Designing a minibinder for an exposed strand edge

How does a small protein hold on to the edge of a β-sheet? Backbone hydrogen bonds can align the partners, but the side chains must suit a surface where greasy patches lie close to charges. Our target is a U2A'/phosphoprotein 32 family A C-terminal domain-containing protein from Opisthokonta. All structures and binding outcomes here are computed, and none has been measured.

Target sequence: MLESLEGIEENPKLRVLDISNNKVSSLKGLGGLKELEEVWASYNLIADFGDVEKELKDKENLNTVYFEGNPLQLRGPALYRNKVRLALPQVKQIDATFVRV

Starting binder, 91 residues: MEFRRLPGGIVVVEDVDPNGRVYMFVAQVPEEHVDIVEELVNRFREKLDELREKTLNEEDPERREELEEEYEELRAEFRQKFYDLALELNQ

Backbone model:
Amino acid sequence: MLESLEGIEENPKLRVLDISNNKVSSLKGLGGLKELEEVWASYNLIADFGDVEKELKDKENLNTVYFEGNPLQLRGPALYRNKVRLALPQVKQIDATFVRV
Amino acid sequence: MEFRRLPGGIVVVEDVDPNGRVYMFVAQVPEEHVDIVEELVNRFREKLDELREKTLNEEDPERREELEEEYEELRAEFRQKFYDLALELNQ
């Protein structure tokens, strides 16, 4: 199962990254993807909201993220959506549910 | 639709839809089974490439939108089969 994203991207025009159903625990390796609009990362091992903020906050076009089924969500489902919104204020959709404006 | 294999059985699929939007799907499978994933990708690449050309050549905006939806549905079918196959191969 995929554990690391380093070395996978070669196209800076990438808009939708889908890494669902892997064993990724770190979002490191996405630094060159300035046009990224969607990250589909359901059912991985992402646990650290600090990593999410650090690696994705500068993606100005990022509007959609899926983190359902990660420790981020499973360990604290009641606060999960608010913590994603705080880490990534630019997103408009978290999982299948739009963010209320 | 393009397929890349990386060391350790990492498979990377890149697709560009008729509107130029770039998608990437990533999984890891046992290296001895990477060819099975490539066969799936080749089947969908043939269909998606044909549909992409048809969509790019369509001049009627309403018909083009219908073809774009058909493209999205076919890519979604690919996505489902791609991750299902990766799961199966890792059992």
């Amino acid at each position: 199962m995929l554990e690391s994203l380093e070395g996978i991207e070669e196209n800076p025009k990438l808009r939708v990254l889908d890494i669902s159903n892997n064993k990724v625990s770190s979002l490191k390796g996405l630094g060159g993807l300035k046009e990224l609009e969607e990250v589909w990362a359901s059912y991985n091992l992402i646990a650290d909201f600090g990593d999410v903020e650090k690696e994705l906050k500068d993606k100005e076009n990022l509007n959609t993220v899926y983190f359902e089924g990660n420790p981020l969500q499973l360990r604290g489902p009641a606060l999960y959506r608010n913590k994603v919104r705080l880490a990534l204020p630019q997103v408009k959709q978290i999982d299948a549910t739009f963010v209320r404006v | 639709m393009e397929f890349r294999r990386l060391p350790g059985g990492i498979v990377v699929v890149e697709d560009v839809d008729p509107n130029g939007r770039v998608y990437m799907f990533v999984a890891q499978v046992p290296e001895e089974h990477v060819d099975i994933v490539e066969e799936l990708v080749n089947r969908f690449r043939e269909k998606l490439d044909e549909l992409r050309e048809k969509t790019l050549n369509e001049e009627d905006p309403e018909r083009r939108e219908e073809l774009e939806e058909e493209y999205e549905e076919l890519r979604a079918e690919f996505r489902q089969k791609f991750y299902d196959l990766a799961l199966e191969l890792n059992q």

The binder's third strand pairs with the target's backbone from Arg15 to Asp18, flanked by its first two strands and second helix. Every substitution is in the binder, and each step is compared with the parent, the best design so far.

Step 1. Is binding better after R21K, M24E and F25L, or not?

Result: Not better; it is predicted to be about unchanged. On the third strand, Lys21 keeps the salt bridges to the target's Glu37 and Glu38. Glu24 loses contact with target Leu17 but preserves the backbone pairing, and Leu25 still meets Asp18. The parent stays.

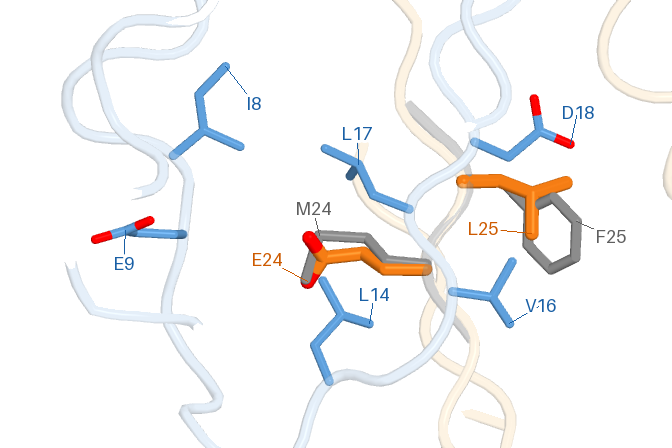
M24E and F25L beside target Leu14, Val16, Leu17 and Asp18, with old side chains gray, new ones orange and target residues blue. Each close-up shows one of several predicted models, with close polar atoms joined by dashes; the text goes by what most predictions agree on, which may be fewer bonds.

Step 2. Would L6F, F25V and Y83H be worth keeping?

Result: Not especially; predicted binding hardly changes. Phe6, on the first strand, only grazes the target's Ile8, while Val25 still reaches Asp18. On the helix, His83 keeps a hydrogen bond to the Asp18 side chain, loses the one to its backbone and picks up Ser20. We keep the parent.

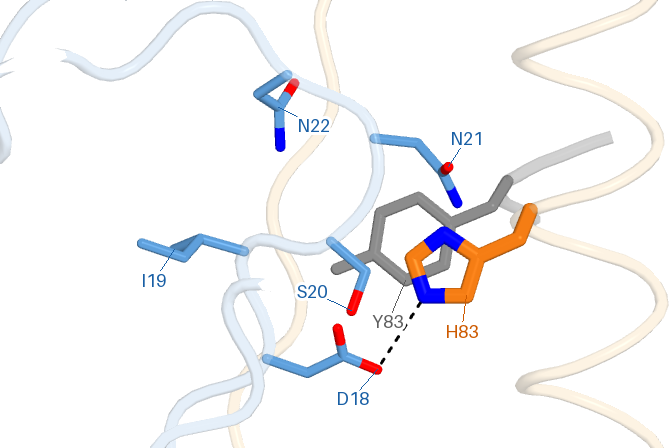
Y83H near target Asp18, Ile19 and Ser20.

Step 3. V22T, V26T and R79Y would impair recognition of the target. True?

Result: True, and severely, in the prediction. No reliable bound arrangement emerges. In the parent, Val22 rests against the target's Lys13 and Leu14, Val26 against Leu2, Ile8 and Ile19, and the helical Arg79 forms a salt bridge with Asp18. Adding hydroxyls at greasy contacts or removing that charge could each be costly. All are discarded.

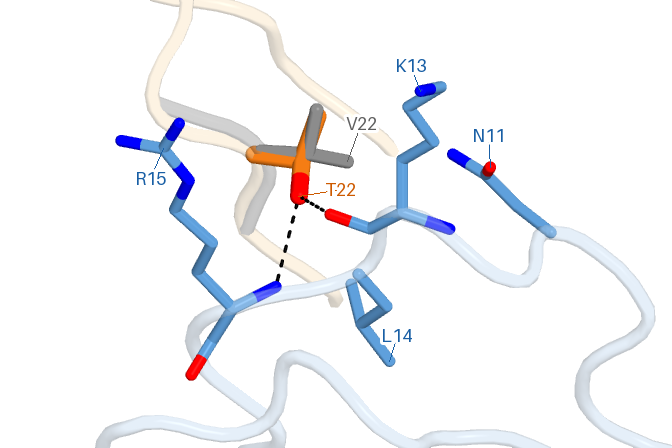
V22T near target Lys13, Leu14 and Arg15.

Step 4. Would R4K be a step backward?

Result: No, the model has it standing still. Arg4 forms a salt bridge with the target's Glu10 and a hydrogen bond to the Ile8 backbone. Lys4 holds no lasting contact, so these first-strand interactions seem dispensable. The parent stays.

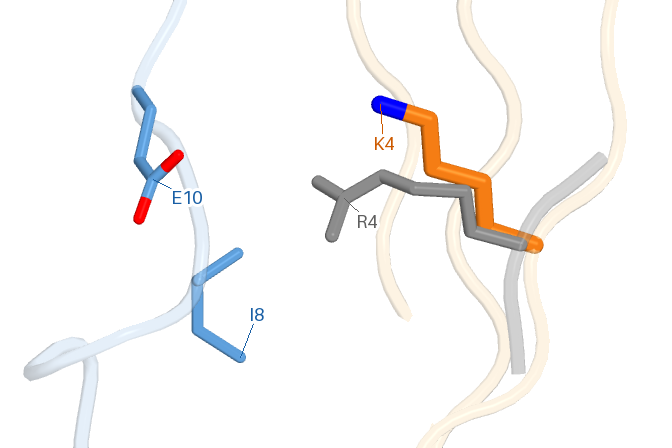
R4K near target Ile8 and Glu10.

Step 5. Say we engineer in Q28F. Gain, loss, or no real change?

Result: No real change is predicted. At the end of the third strand, Gln28 hydrogen-bonds to the backbone of the target's Met1 and Leu2. Phe28 gives up those bonds, still leans on Met1 and bonds to Asn22 through its own backbone. This apparently even trade is not kept.

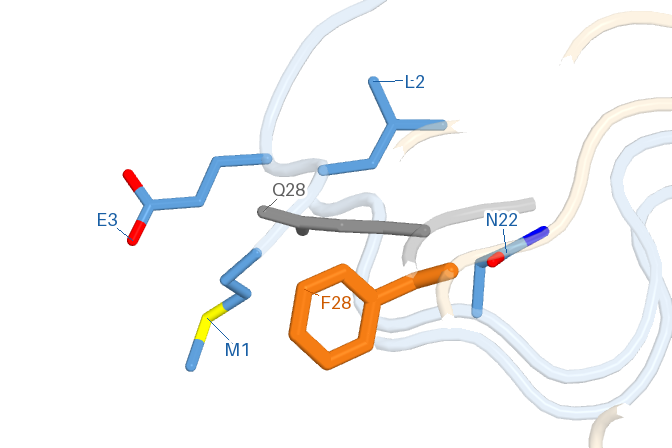
Q28F near target Met1, Leu2 and Asn22.

Step 6. Does the R4K, E14K, R21Q variant bind less or more avidly than the parent?

Result: Far less avidly, by prediction. Lys4 reaches the target's Glu10 this time, but Lys14, on the second strand, loses the hydrogen bond to Asn11, and neutral Gln21 loses the salt bridges to Glu37 and Glu38. Since R4K alone was harmless, suspicion falls on the other two. The parent stays.

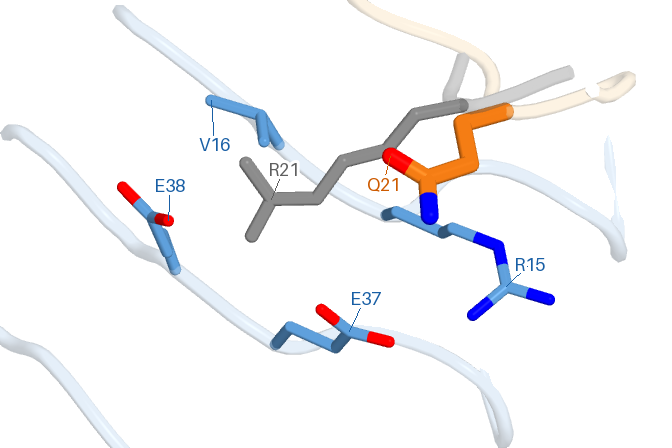
R21Q near target Arg15, Glu37 and Glu38.

Step 7. Is binding better after A27S and Q28K, or not?

Result: Better, yes, as modelled. Ala27 only brushed the target's Asn22, whereas the small hydroxyl side chain of Ser27 hydrogen-bonds to it. Lys28 lies along Met1 and Leu2 without glutamine's hydrogen bonds. The serine bond is a plausible cause, though neither substitution is isolated. This becomes the parent.

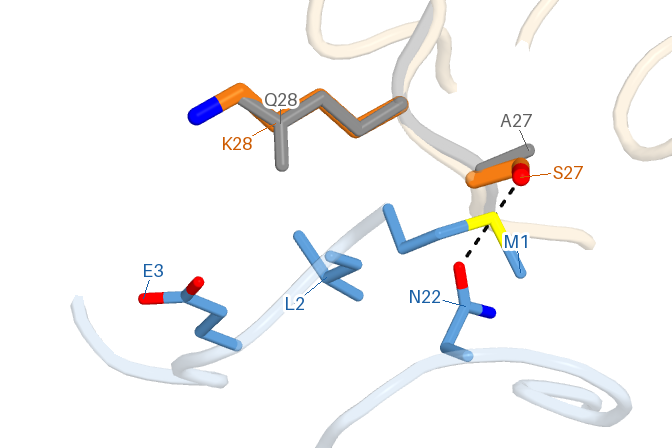
A27S and Q28K near target Met1, Leu2 and Asn22.

Step 8. Would E14Q, Y83T and L87I be worth adopting?

Result: Not especially; computed binding scarcely moves. Gln14 keeps the hydrogen bond to the target's Asn11. Thr83 loses tyrosine's bonds to Asp18, but both it and its helical neighbor Ile87 settle against Asn21, which may compensate. The parent stays.

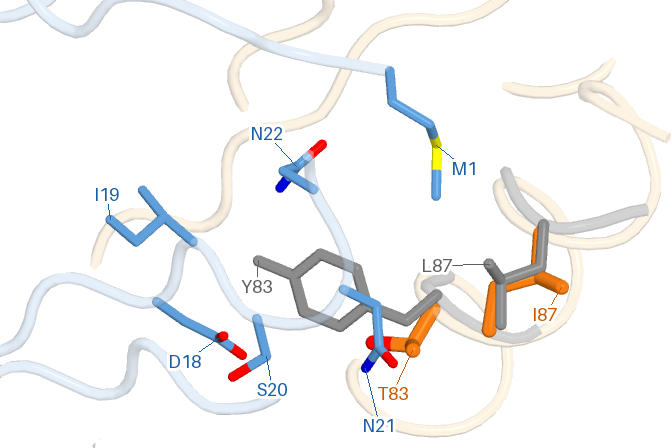
Y83T and L87I near target Asp18, Ser20 and Asn21.

Step 9. M24V would impair recognition. True?

Result: True; the predicted loss is large. Val24 keeps the backbone pairing and the contacts with the target's Leu14 and Leu17, so lost contacts do not explain it. Valine branches right beside the backbone and may fit awkwardly, and the binder's Glu14 now lies near the like-charged target Glu9. We keep the parent.

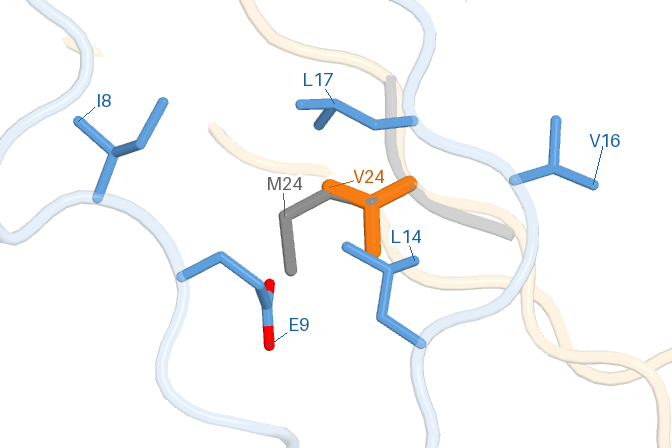
M24V near target Glu9, Leu14 and Leu17.

Step 10. Would F25L alone be a step backward?

Result: No, more like standing still in the prediction. Leucine rests against the target's Asp18 as phenylalanine did. Together with steps 1 and 2, this suggests that position 25 needs no ring. The parent stays.

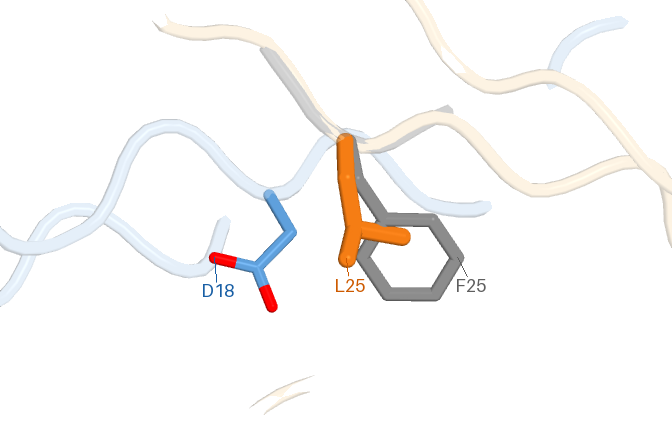
F25L beside target Asp18.

Step 11. Say we introduce V22I, V26I and Y83F. Gain, loss, or no real change?

Result: A predicted gain. Ile22 keeps valine's contacts. Ile26 still touches the target's Leu2 and trades Ile8 and Ile19 for Leu17. Phe83, lacking the hydroxyl, gives up hydrogen bonds to Asp18 but lies across Asp18, Ile19 and Ser20. A snugger nonpolar fit may be responsible, with the credit undivided. All three enter the new parent.

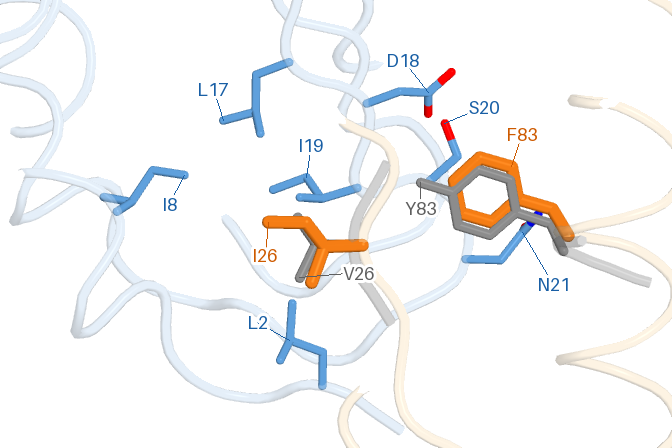
V26I and Y83F near target Leu2, Leu17, Asp18, Ile19 and Ser20.

Step 12. Does the R21E, K28I variant bind less or more avidly?

Result: Much less avidly, the model says. Ile28 still covers the target's Met1 and Leu2, but Glu21 forfeits the salt bridges to Glu37 and Glu38. As in step 6, losing the positive charge near this acidic pair is a likely cause, though again not isolated. The parent stays.

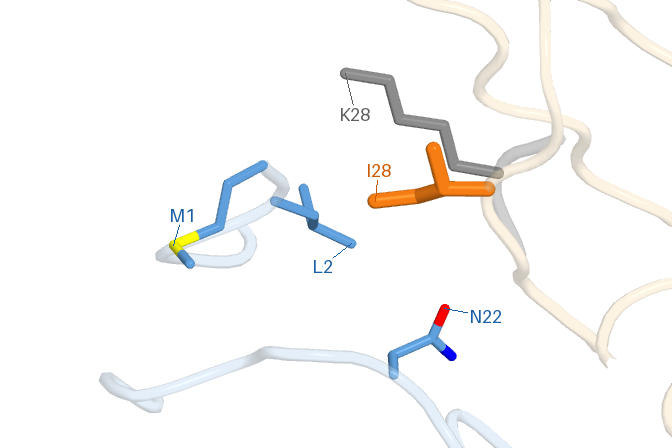
K28I near target Met1, Leu2 and Asn22.

Step 13. Is binding better after F83M, or not?

Result: Not better; it is predicted to be far worse. Met83 retains the target's Ser20 but lets go of Asp18 and Ile19. A flexible chain apparently cannot cover this stretch as the flat ring does. Phe83 stays.

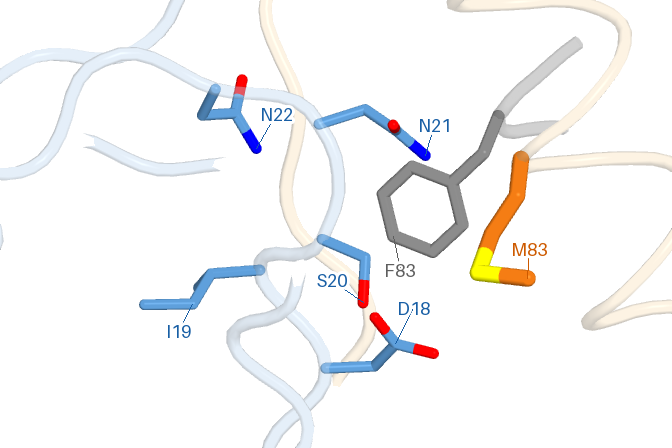
F83M near target Asp18, Ile19 and Ser20.

Step 14. Would M24Q be worth keeping?

Result: Yes, predicted binding improves. Gln24 keeps the backbone pairing and contact with the target's Leu14, while losing Asn11. Elsewhere, the binder's Ile26 regains target Ile8, and its Leu87 and Asn90 make new contacts with Met1. Glutamine gains no contact itself, so it may help by letting its neighbors settle. This is the new parent.

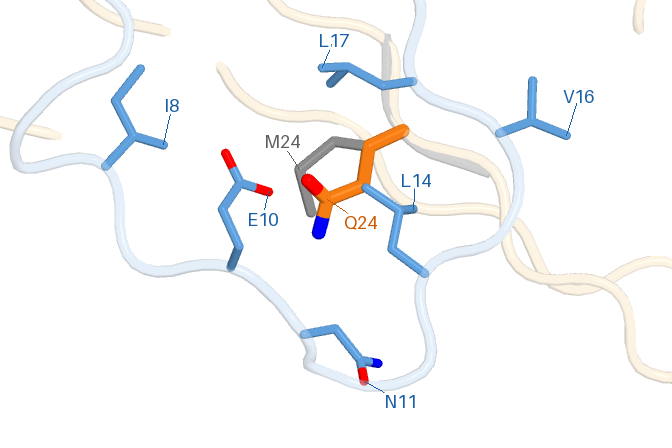
M24Q near target Asn11, Leu14, Val16 and Leu17.

Step 15. K28Y and F83L would impair recognition. True?

Result: True, with a large predicted loss. Tyr28 loses the backbone bond that Lys28 now makes to the target's Met1, and the binder's Leu87 and Asn90 also release Met1. Leu83 touches only Ser20, echoing methionine in step 13, though either substitution could contribute. The parent stays.

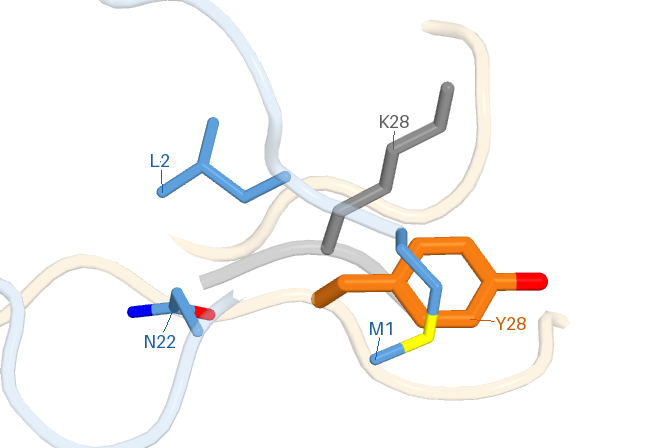
K28Y near target Met1, Leu2 and Asn22.

Step 16. Would S27P and L87E be a step backward?

Result: Yes, modelled binding worsens sharply. Pro27 loses the hydrogen bond to the target's Asn22, and proline generally suits strands poorly. Charged Glu87 abandons leucine's contacts with Met1 and Asn21. Both are plausible causes, and neither is kept.

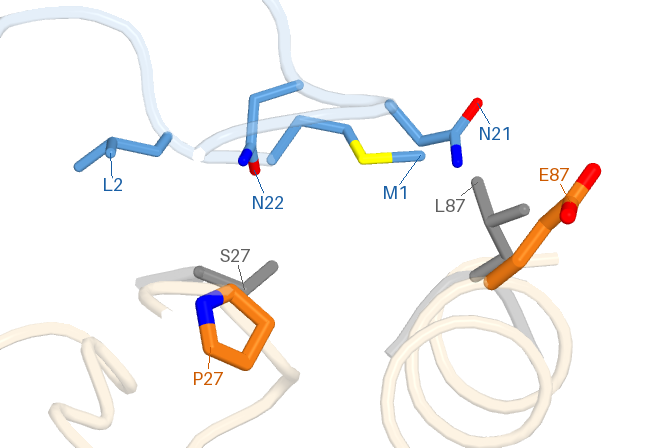
S27P and L87E near target Met1, Asn21 and Asn22.

Step 17. Say we make R4N and L6Q. Gain, loss, or no real change?

Result: No real change is expected. Asn4 drops arginine's hydrogen bond, by now to the backbone of the target's Glu9, and Gln6 only skims Ile8. Again the first strand seems to contribute little. The parent stays.

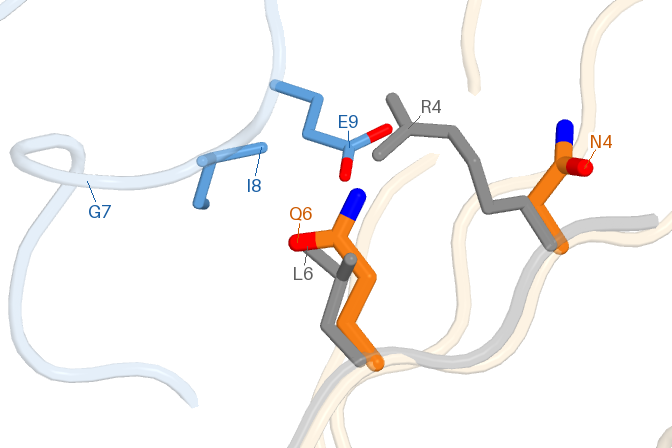
R4N and L6Q near target Gly7, Ile8 and Glu9.

Step 18. Does the R4Y, S27N variant bind less or more avidly?

Result: Far less avidly, as computed. Tyr4 finds no stable partner, and the larger Asn27 brushes the target around Asn22 without making serine's hydrogen bond. Position 4 has tolerated other changes, so position 27 is the likelier cause. The parent stays.

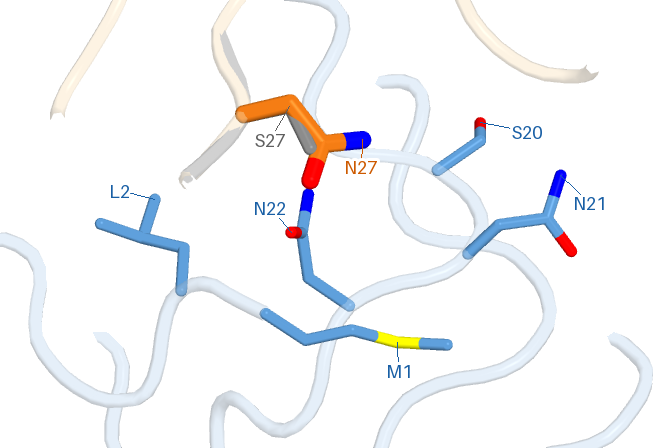
S27N near target Ser20, Asn21 and Asn22.

The best design is therefore that of step 14, carrying V22I, M24Q, V26I, A27S, Q28K and Y83F. It is predicted to bind far better than the start, with a confidently modelled interface.

Final binder: MEFRRLPGGIVVVEDVDPNGRIYQFISKVPEEHVDIVEELVNRFREKLDELREKTLNEEDPERREELEEEYEELRAEFRQKFFDLALELNQ

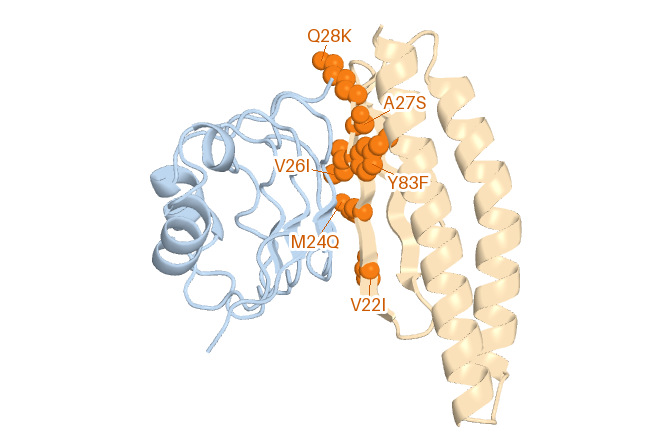
The whole final complex, with the target pale blue, the binder pale orange and side chains that differ from the start as orange spheres.

What, then, does this target want? The predictions favor a strand paired with it through binder positions 22, 24 and 26, with nonpolar side chains such as isoleucine at 22 and 26 against its Leu14 and its Leu2, Ile8 and Leu17. They favor glutamine at 24, a positive charge at 21 facing its Glu37 and Glu38, and serine at 27 for its Asn22. On the helix, they favor phenylalanine at 83 over the target's Asp18 to Ser20, although histidine and threonine were tolerated in earlier combinations. Arg79 against Asp18 and a nonpolar residue at 87 also seem worth retaining. Binder positions 4, 6 and 25 look permissive.

The predictions most directly discourage valine at 24 and methionine at 83. From combined substitutions, they also caution against losing the positive charge at 21 or 79, threonine at 22 and 26, proline or asparagine at 27, leucine at 83 and glutamate at 87.